The target is a bacterial SnoaL-like domain-containing protein.

Target sequence: MNSEIELPVQKQLEAYNARDIDAFMAWWADDCQYYAFPATLLAGNAAEIRVRHIERFKEPDLYGELLTRVIVGNVVIDHETVTRNFPEGKGEVDVACIYEVENGRIAKAWFKIGEPRIVSQKS

Starting minibinder sequence: MSLEESFEEALRILKENHPEAYEIFMIMKKAGRLPFSEILEAFSPLPKDDPELRAEFLFRYLMKTSR

Backbone model:
Amino acid sequence: MNSEIELPVQKQLEAYNARDIDAFMAWWADDCQYYAFPATLLAGNAAEIRVRHIERFKEPDLYGELLTRVIVGNVVIDHETVTRNFPEGKGEVDVACIYEVENGRIAKAWFKIGEPRIVSQKS
Amino acid sequence: MSLEESFEEALRILKENHPEAYEIFMIMKKAGRLPFSEILEAFSPLPKDDPELRAEFLFRYLMKTSR
């Protein structure tokens, strides 16, 4: 089901996987609060979220694979495996992504990042 | 060279090599959101004669906490 609540989360994931910063930023509220779970504020507005993702989107293998999505009211919870480019090589991390959606955009987000696992080491 | 001087050198290199990550650092610092003592403790055992390594460590630290 593509509800009004789920849509911005799905669209930002598609833009993330395309590394398309302008498409990505369309789905975040101007004053979105962006946390490392449970309470560390990493970005307090869309401009700060943009700077973080300009940097992240430089990773050529960046890709978030959605494994499970749960919707509770205006909250979307995604479990993803994200492919990352680490200094040690290409790897994966599991991420719990929690989004609070208001007015068709993400108003708050929390991310719990799992331990990286390297799948292709650099020499 | 002091730990503080070593850290400032790493920041200059971070700005040169990873300007967006440097911007993230400055935003978090100005907002009082950096766990600065924790960062410095992780930083202190790194080789002092390798400022590029210290800058890349800081870059990795800043980027590991977000998706």

All structures and binding outcomes described here are computational predictions, and none has been measured.

The first mutant changes binder Met63 to Arg, and its predicted affinity stands below that of the starting design, which remains the baseline. Met63, in helix 4, rests against target Glu55 and Arg56, and its backbone hydrogen-bonds to Arg56. The mutant cannot be placed reliably on the target, so repulsion between the new arginine and target Arg56 is only a possible explanation.

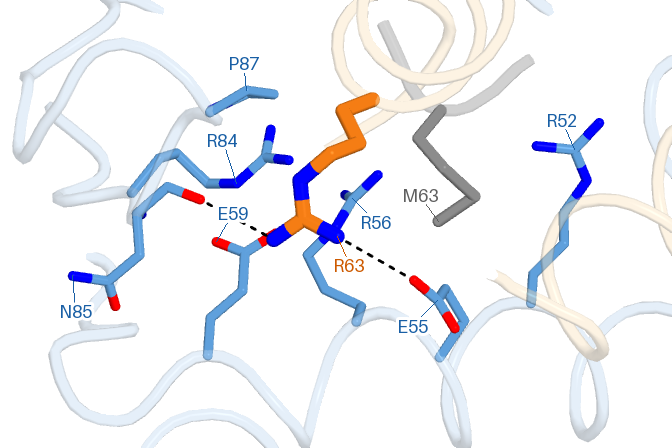
Binder Met63 to Arg, with the old side chain in gray, the new one in orange and target residues, including Glu55, Arg56 and Arg84, in blue. Only one of the repeated predictions is pictured each time, with dashes for its possible hydrogen bonds; only those that persist from model to model count as bonds in the text.

With binder His18 changed to Glu, the modelled association seems to deteriorate. This loop histidine only grazes target Glu55. Glutamate forms a salt bridge with target Lys58 but brings its negative charge close to Glu55, while binder Glu20 loses contact with target Val51 and binder Met63 stops packing against target Arg56. These costs may outweigh the new bridge and the hydrogen bonds gained elsewhere.

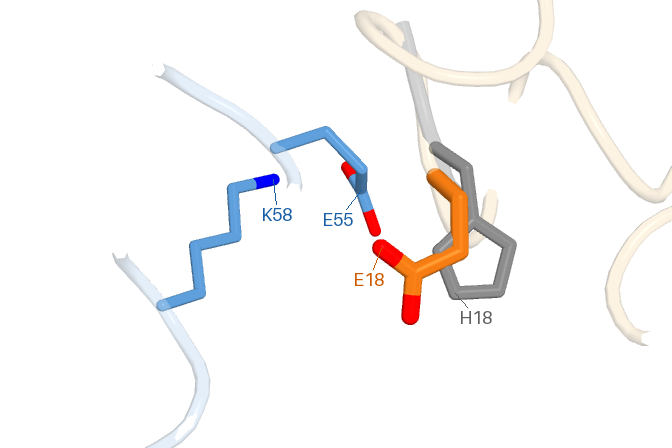
Binder His18 to Glu, beside target Glu55 and Lys58.

Judged against the baseline, binder Glu23 to Trp confers diminished predicted binding. Both side chains lie against target Val51 from helix 2, so the large indole ring finds no additional partner. Binder Arg67 gains a hydrogen bond to target Tyr99, and the contacts leave the decline unexplained.

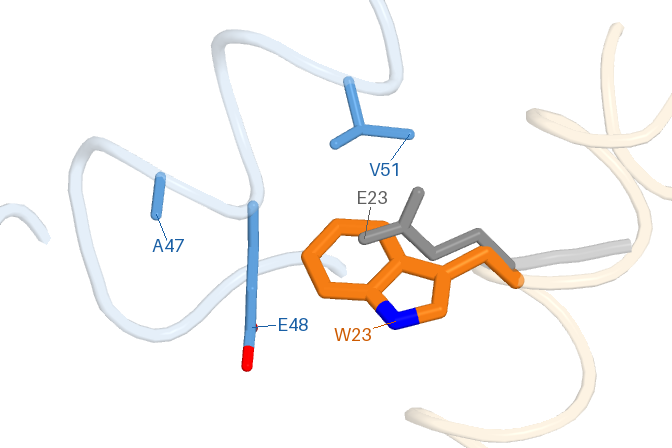
Binder Glu23 to Trp, with target Ala47, Glu48 and Val51.

Computed affinity after changing binder Ser66 to Gln stands above that of the baseline. In the C-terminal loop, serine hydrogen-bonds to target Arg52 and, through its backbone, to target Arg56. Glutamine keeps these bonds, adds a bond to the backbone of Arg52, and settles against target Tyr34 and Arg52. The backbone of binder Leu62 also engages Arg52, although binder Met63 loses its packing with Arg56. The longer amide probably fills space that serine cannot, and Gln66 is carried forward.

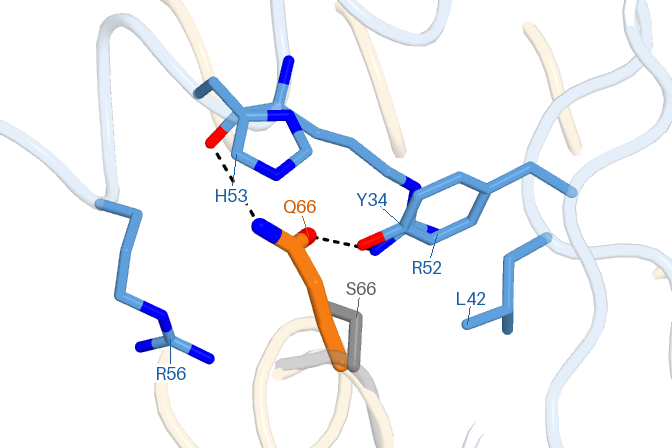
Binder Ser66 to Gln, among target Tyr34, Leu42, Arg52, His53 and Arg56.

With binder Pro47 changed to Phe, predicted association seems to weaken relative to the new baseline. Neither residue at this loop position touches the target consistently, yet binder Arg33 and Leu62 lose hydrogen bonds to target Leu42 and Arg52, respectively, and binder Gln66 parts from target Tyr34. Proline restricts the backbone, so it may support the interface from a distance.

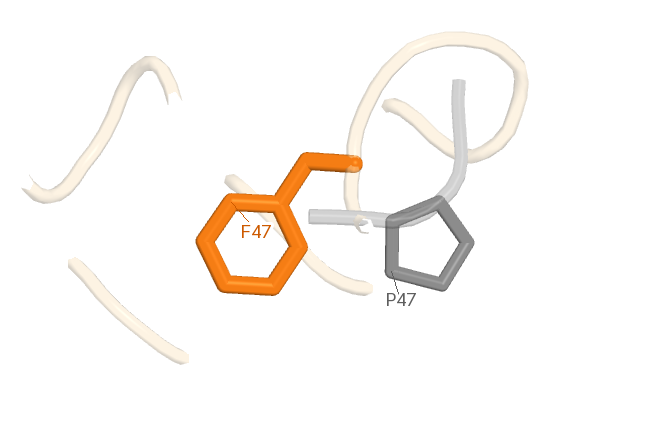
Binder Pro47 to Phe, with the old binder laid onto the new pose and no target residue near enough to draw.

Compared with the baseline, binder Arg67 to Ala confers greatly diminished binding in the prediction. The terminal arginine forms a salt bridge with target Glu80, hydrogen-bonds to target Gln12, and lies against target Tyr16, Val95 and Phe111, while its backbone bonds to target Tyr16 and Arg56. Alanine retains only the Arg56 bond and the Phe111 contact. The site appears to use both the long hydrocarbon stem of arginine and its charged tip.

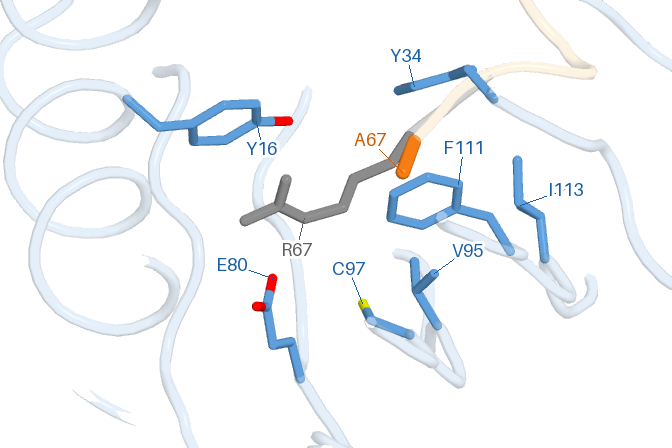
Binder Arg67 to Ala, among target residues including Tyr16, Glu80, Val95 and Phe111.

Expected affinity after changing binder Arg33 to Ile falls below that of the baseline. From a loop, Arg33 leans on target Leu41, hydrogen-bonds to the backbone of target Leu42 and pairs with target Glu48. Isoleucine preserves only the Leu41 contact, which suggests that hydrophobic packing cannot replace the polar interactions.

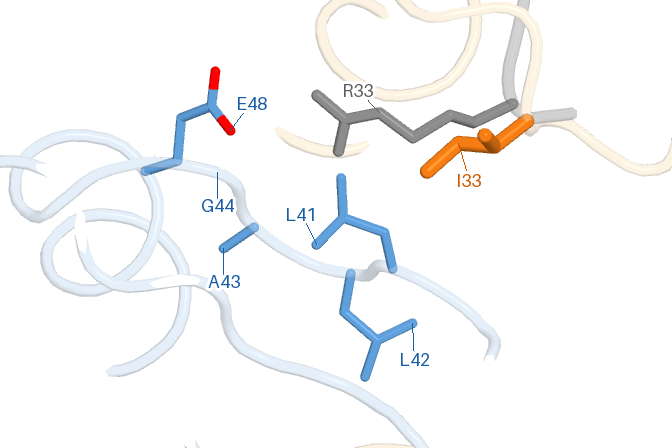
Binder Arg33 to Ile, beside target Leu41 through Gly44 and Glu48.

With binder Phe59 changed to Arg, the modelled association seems to improve. Phenylalanine, in helix 4, presents a nonpolar ring to target Glu55, whereas arginine forms a salt bridge with it. Binder Met63 regains its packing with target Arg56, and binder Arg60 gives up its salt bridge with target Glu88. Matching the charge of Glu55 plausibly accounts for the gain, and Arg59 joins Gln66 in the baseline.

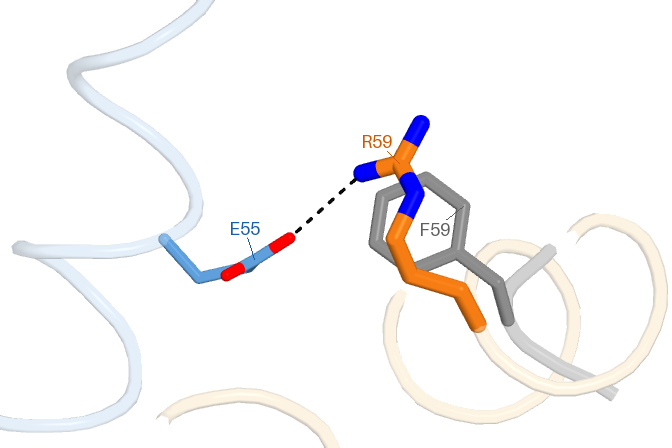
Binder Phe59 to Arg, next to target Glu55.

Judged against this baseline, binder Leu62 to Ala confers much weaker predicted binding. This helix 4 residue bonds to target Arg52 through its backbone, and alanine does the same. Elsewhere, binder Arg33 loses a hydrogen bond that the current baseline makes to the backbone of target Leu41, and binder Arg60 recovers its bridge to target Glu88. These shifts hardly explain so large a decline, and leucine may instead be supporting the binder's own fold.

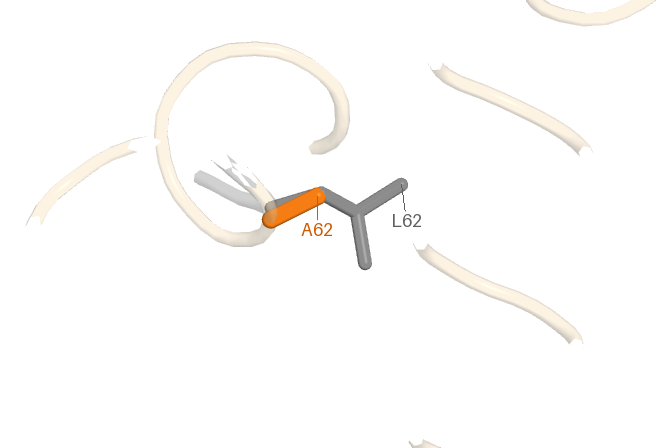
Binder Leu62 to Ala, with no target residue close enough to be shown.

Predicted affinity after changing binder Ala21 to Lys stands far below that of the baseline. Ala21, in helix 2, sits against target Glu55, where a positive charge might seem suitable. The mutant yields no dependable bound arrangement, however, so its contacts cannot be read. There may simply be too little room for a long side chain.

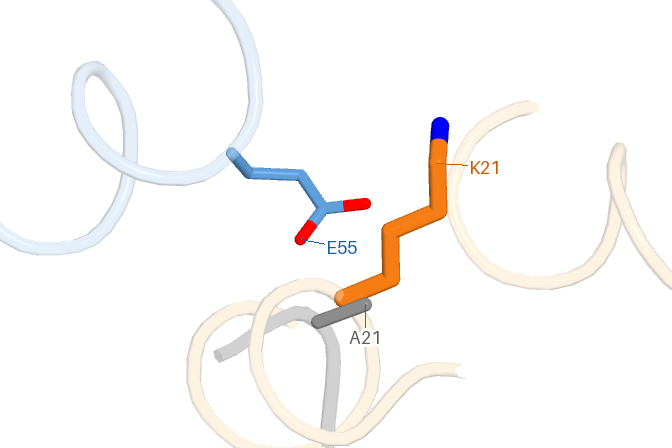
Binder Ala21 to Lys near target Glu55, with the mutant laid onto the earlier design's pose.

With binder Arg33 changed to Tyr, the computed association seems to deteriorate. Tyrosine still touches target Leu41, but the hydrogen bonds to the target backbone at Leu41 and Leu42 disappear, along with the salt bridge to target Glu48. As with isoleucine, bulk appears to be a poor substitute for the charged, hydrogen-donating guanidinium group.

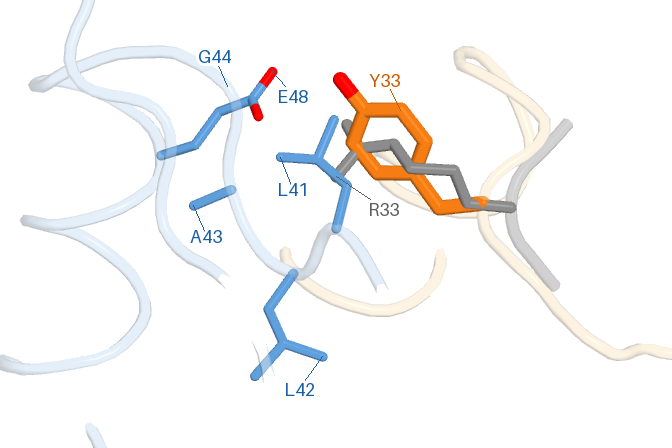
Binder Arg33 to Tyr, with target residues including Leu41, Leu42 and Glu48.

Relative to the baseline, binder Met63 to Asp confers sharply diminished binding in the model. Aspartate keeps the backbone bond to target Arg56 and forms salt bridges with target Arg56 and Arg84. It also approaches the like charge of target Glu59 and forfeits methionine's packing against target Glu55 and Arg56, while binder Arg33 loses its bonds to the target backbone. The new ion pairs may not repay the lost packing and the cost of stripping water from a carboxylate.

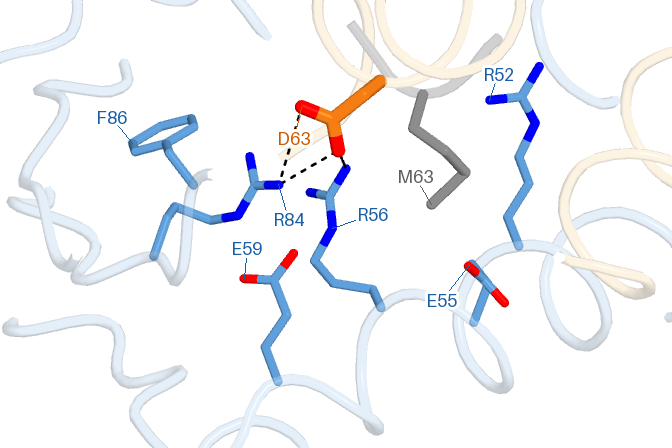
Binder Met63 to Asp, among target residues including Glu55, Arg56, Glu59 and Arg84.

Computed affinity after changing binder Met63 to Glu also lies far below that of the baseline. The longer acid pairs with target Arg84 but again comes near target Glu59, and it loses both methionine's packing and the backbone bond to target Arg56. Binder Arg33 and Leu62 lose hydrogen bonds as well. Since arginine, aspartate and glutamate all fare worse, this position seems to prefer an uncharged side chain despite its charged surroundings.

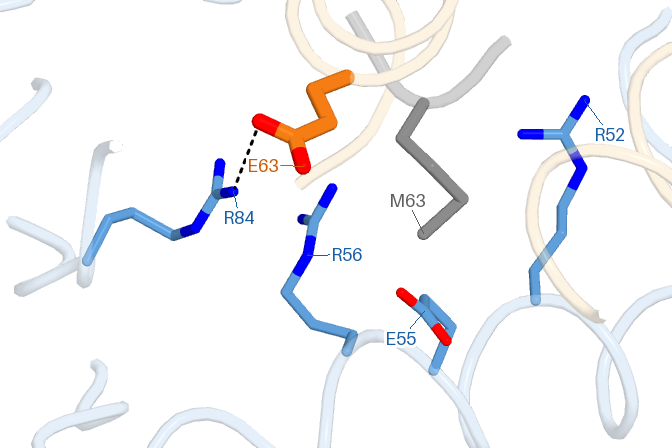
Binder Met63 to Glu, with target Arg52, Glu55, Arg56 and Arg84.

With binder Gln66 changed back to Ser, predicted association seems to deteriorate greatly. In this background serine touches target Tyr34 and hydrogen-bonds to target Arg52, Arg56 and, through its backbone, Arg84. It lacks glutamine's packing against Arg52 and the bond to that residue's backbone. Binder Arg33 also loses its bond to target Leu42, and binder Arg67 leaves target Val95. A close fit around Arg52 may matter more than extra hydrogen bonds nearby.

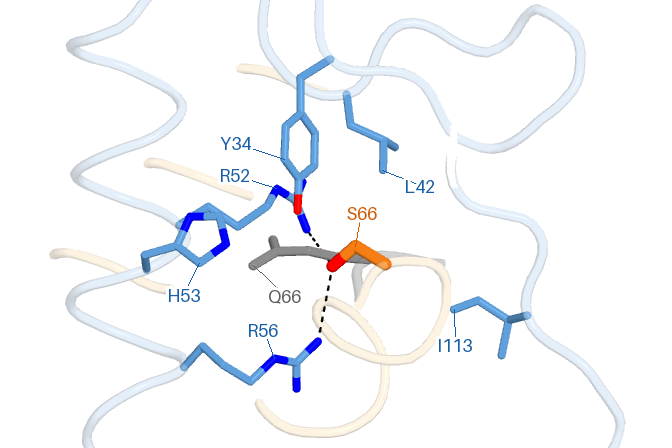
Binder Gln66 to Ser, among target residues including Tyr34, Arg52 and Arg56.

Judged against the baseline, binder Arg33 to Lys confers much poorer predicted binding. Lysine conserves the positive charge, yet it only brushes target Leu41 and makes neither the bonds to the target backbone nor the salt bridge with target Glu48. Together with the isoleucine and tyrosine mutants, this suggests a need for arginine's reach and its flat array of hydrogen-bond donors.

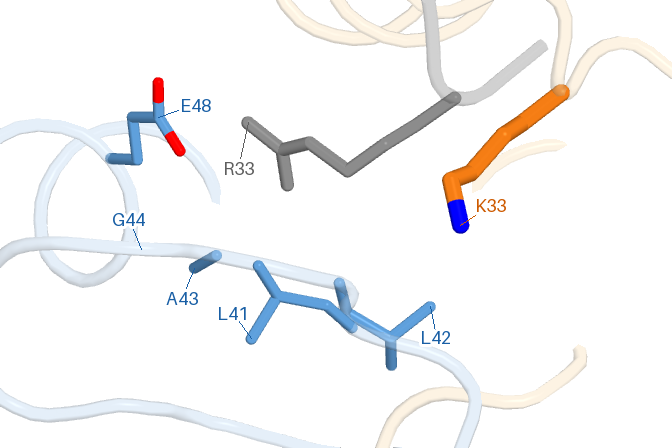
Binder Arg33 to Lys, alongside target Leu41 through Gly44 and Glu48.

Modelled affinity after changing binder Ala21 to Leu stands far below that of the baseline. Leucine meets target Glu55 just as alanine does, and no contact is lost, so the contacts offer no explanation. The poor showing of both leucine and lysine points to size, perhaps because a larger residue crowds the seating of helix 2.

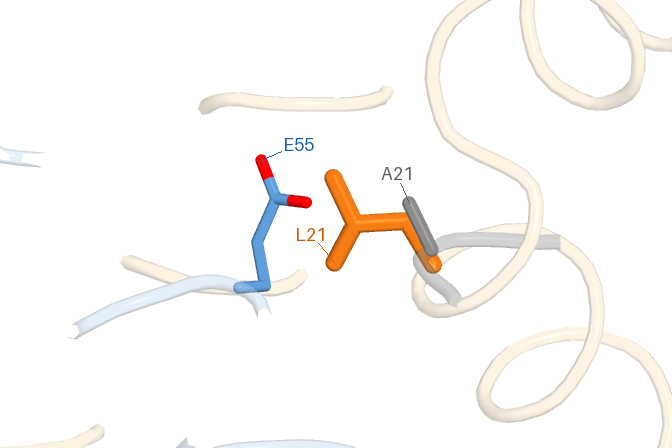
Binder Ala21 to Leu, next to target Glu55.

With binder Gln66 changed to Asn, the expected association seems to weaken. Asparagine keeps the packing against target Tyr34 and Arg52, the hydrogen bond to the Arg52 side chain and the backbone bond to target Arg56. Only the bond to the backbone of Arg52 is missing, probably because an amide shorter by one methylene cannot reach it.

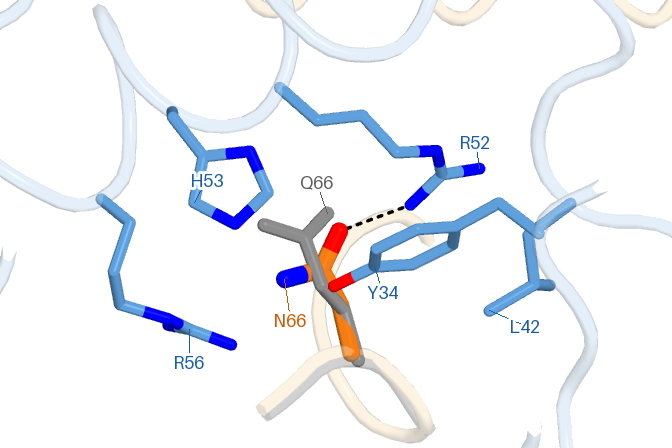
Binder Gln66 to Asn, with target Tyr34, Leu42, Arg52, His53 and Arg56.

Set against the baseline, binder Glu20 to Asp confers essentially no change in predicted binding. From helix 2, either acid pairs with target Lys58, touches target Ile54 and lies near the like charge of target Glu55. Aspartate loses the contact with target Val51, apparently at little cost. The baseline keeps Glu20.

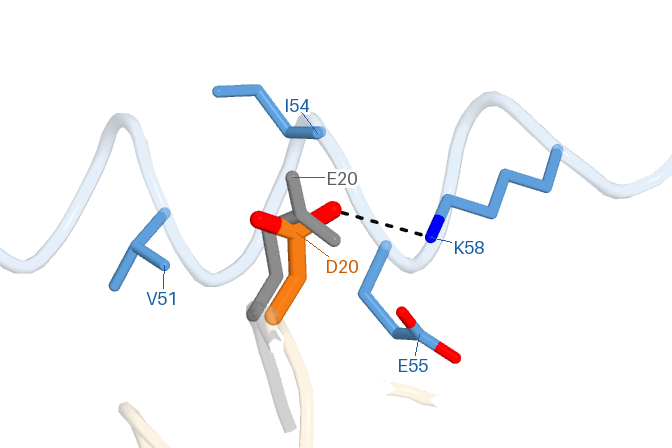
Binder Glu20 to Asp, beside target Val51, Ile54, Glu55 and Lys58.

Predicted affinity after changing binder Met28 to Asp stands about level with that of the baseline. Methionine, in helix 2, scarcely reaches target Arg52, whereas aspartate forms a salt bridge with it. Binder Phe57 and Arg60 gain contacts along target Asn85 through Pro87, while binder Arg67 loses contact with target Val95. The gains and costs may cancel, and the change is not adopted.

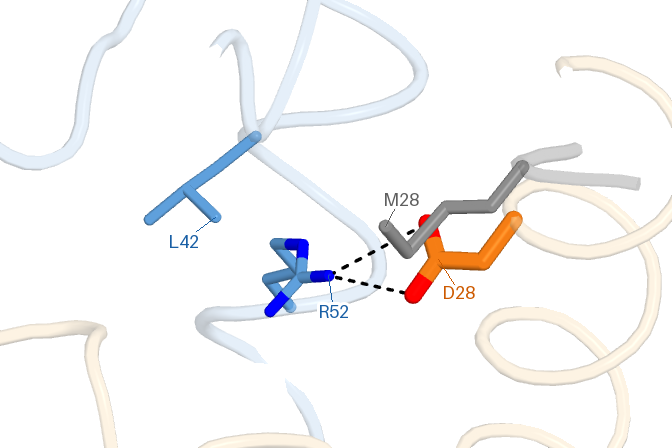
Binder Met28 to Asp, with target Leu42 and Arg52.

The best design overall carries Ser66 to Gln and Phe59 to Arg. It is predicted to bind far better than the starting design, and its interface is modelled with confidence.

Final minibinder sequence: MSLEESFEEALRILKENHPEAYEIFMIMKKAGRLPFSEILEAFSPLPKDDPELRAEFLRRYLMKTQR

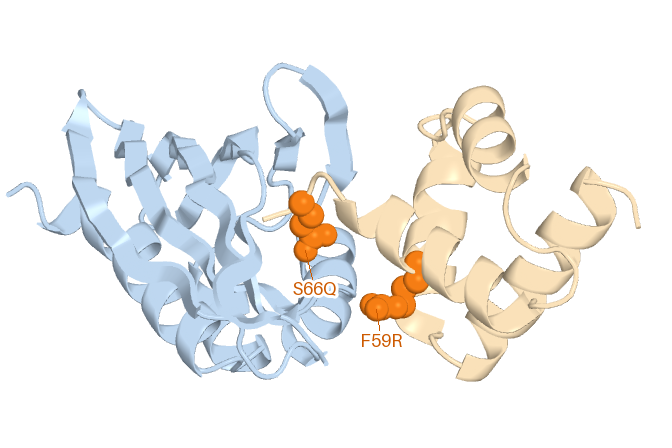
The whole final complex, with the target in pale blue, the binder in pale orange and the changed side chains, Arg59 and Gln66, as orange spheres.

The predictions favor a binder anchored through helix 4 and the C-terminal loop. Binder position 67 suits arginine, which spans the target's nonpolar Val95 and Phe111 and reaches its Glu80. Position 66 suits glutamine, long enough to bond to the backbone of target Arg52 where serine and asparagine do not. Position 59 does better with arginine than with phenylalanine opposite target Glu55, while position 63 prefers methionine to every charged residue tried. In a separate loop, binder Arg33 ties the target backbone at Leu41 and Leu42 to target Glu48, a role that even lysine does not fill.

Around these anchors, the predictions favor a small residue at binder position 21 and the retention of Leu62 and Pro47, whose contributions may be structural. Helix 2 lays binder Ile24 and Ile27 along target Val51, Arg52 and Glu48, and it tolerates either acid at position 20 and aspartate at position 28. The changes to avoid are added bulk at binder positions 21 and 23, an acid at position 18 beside target Glu55, a charge at position 63, and shorter side chains at the anchors. A new salt bridge alone is no assurance of better predicted binding on this surface, which seems to reward a matching charge only when the surrounding packing is preserved.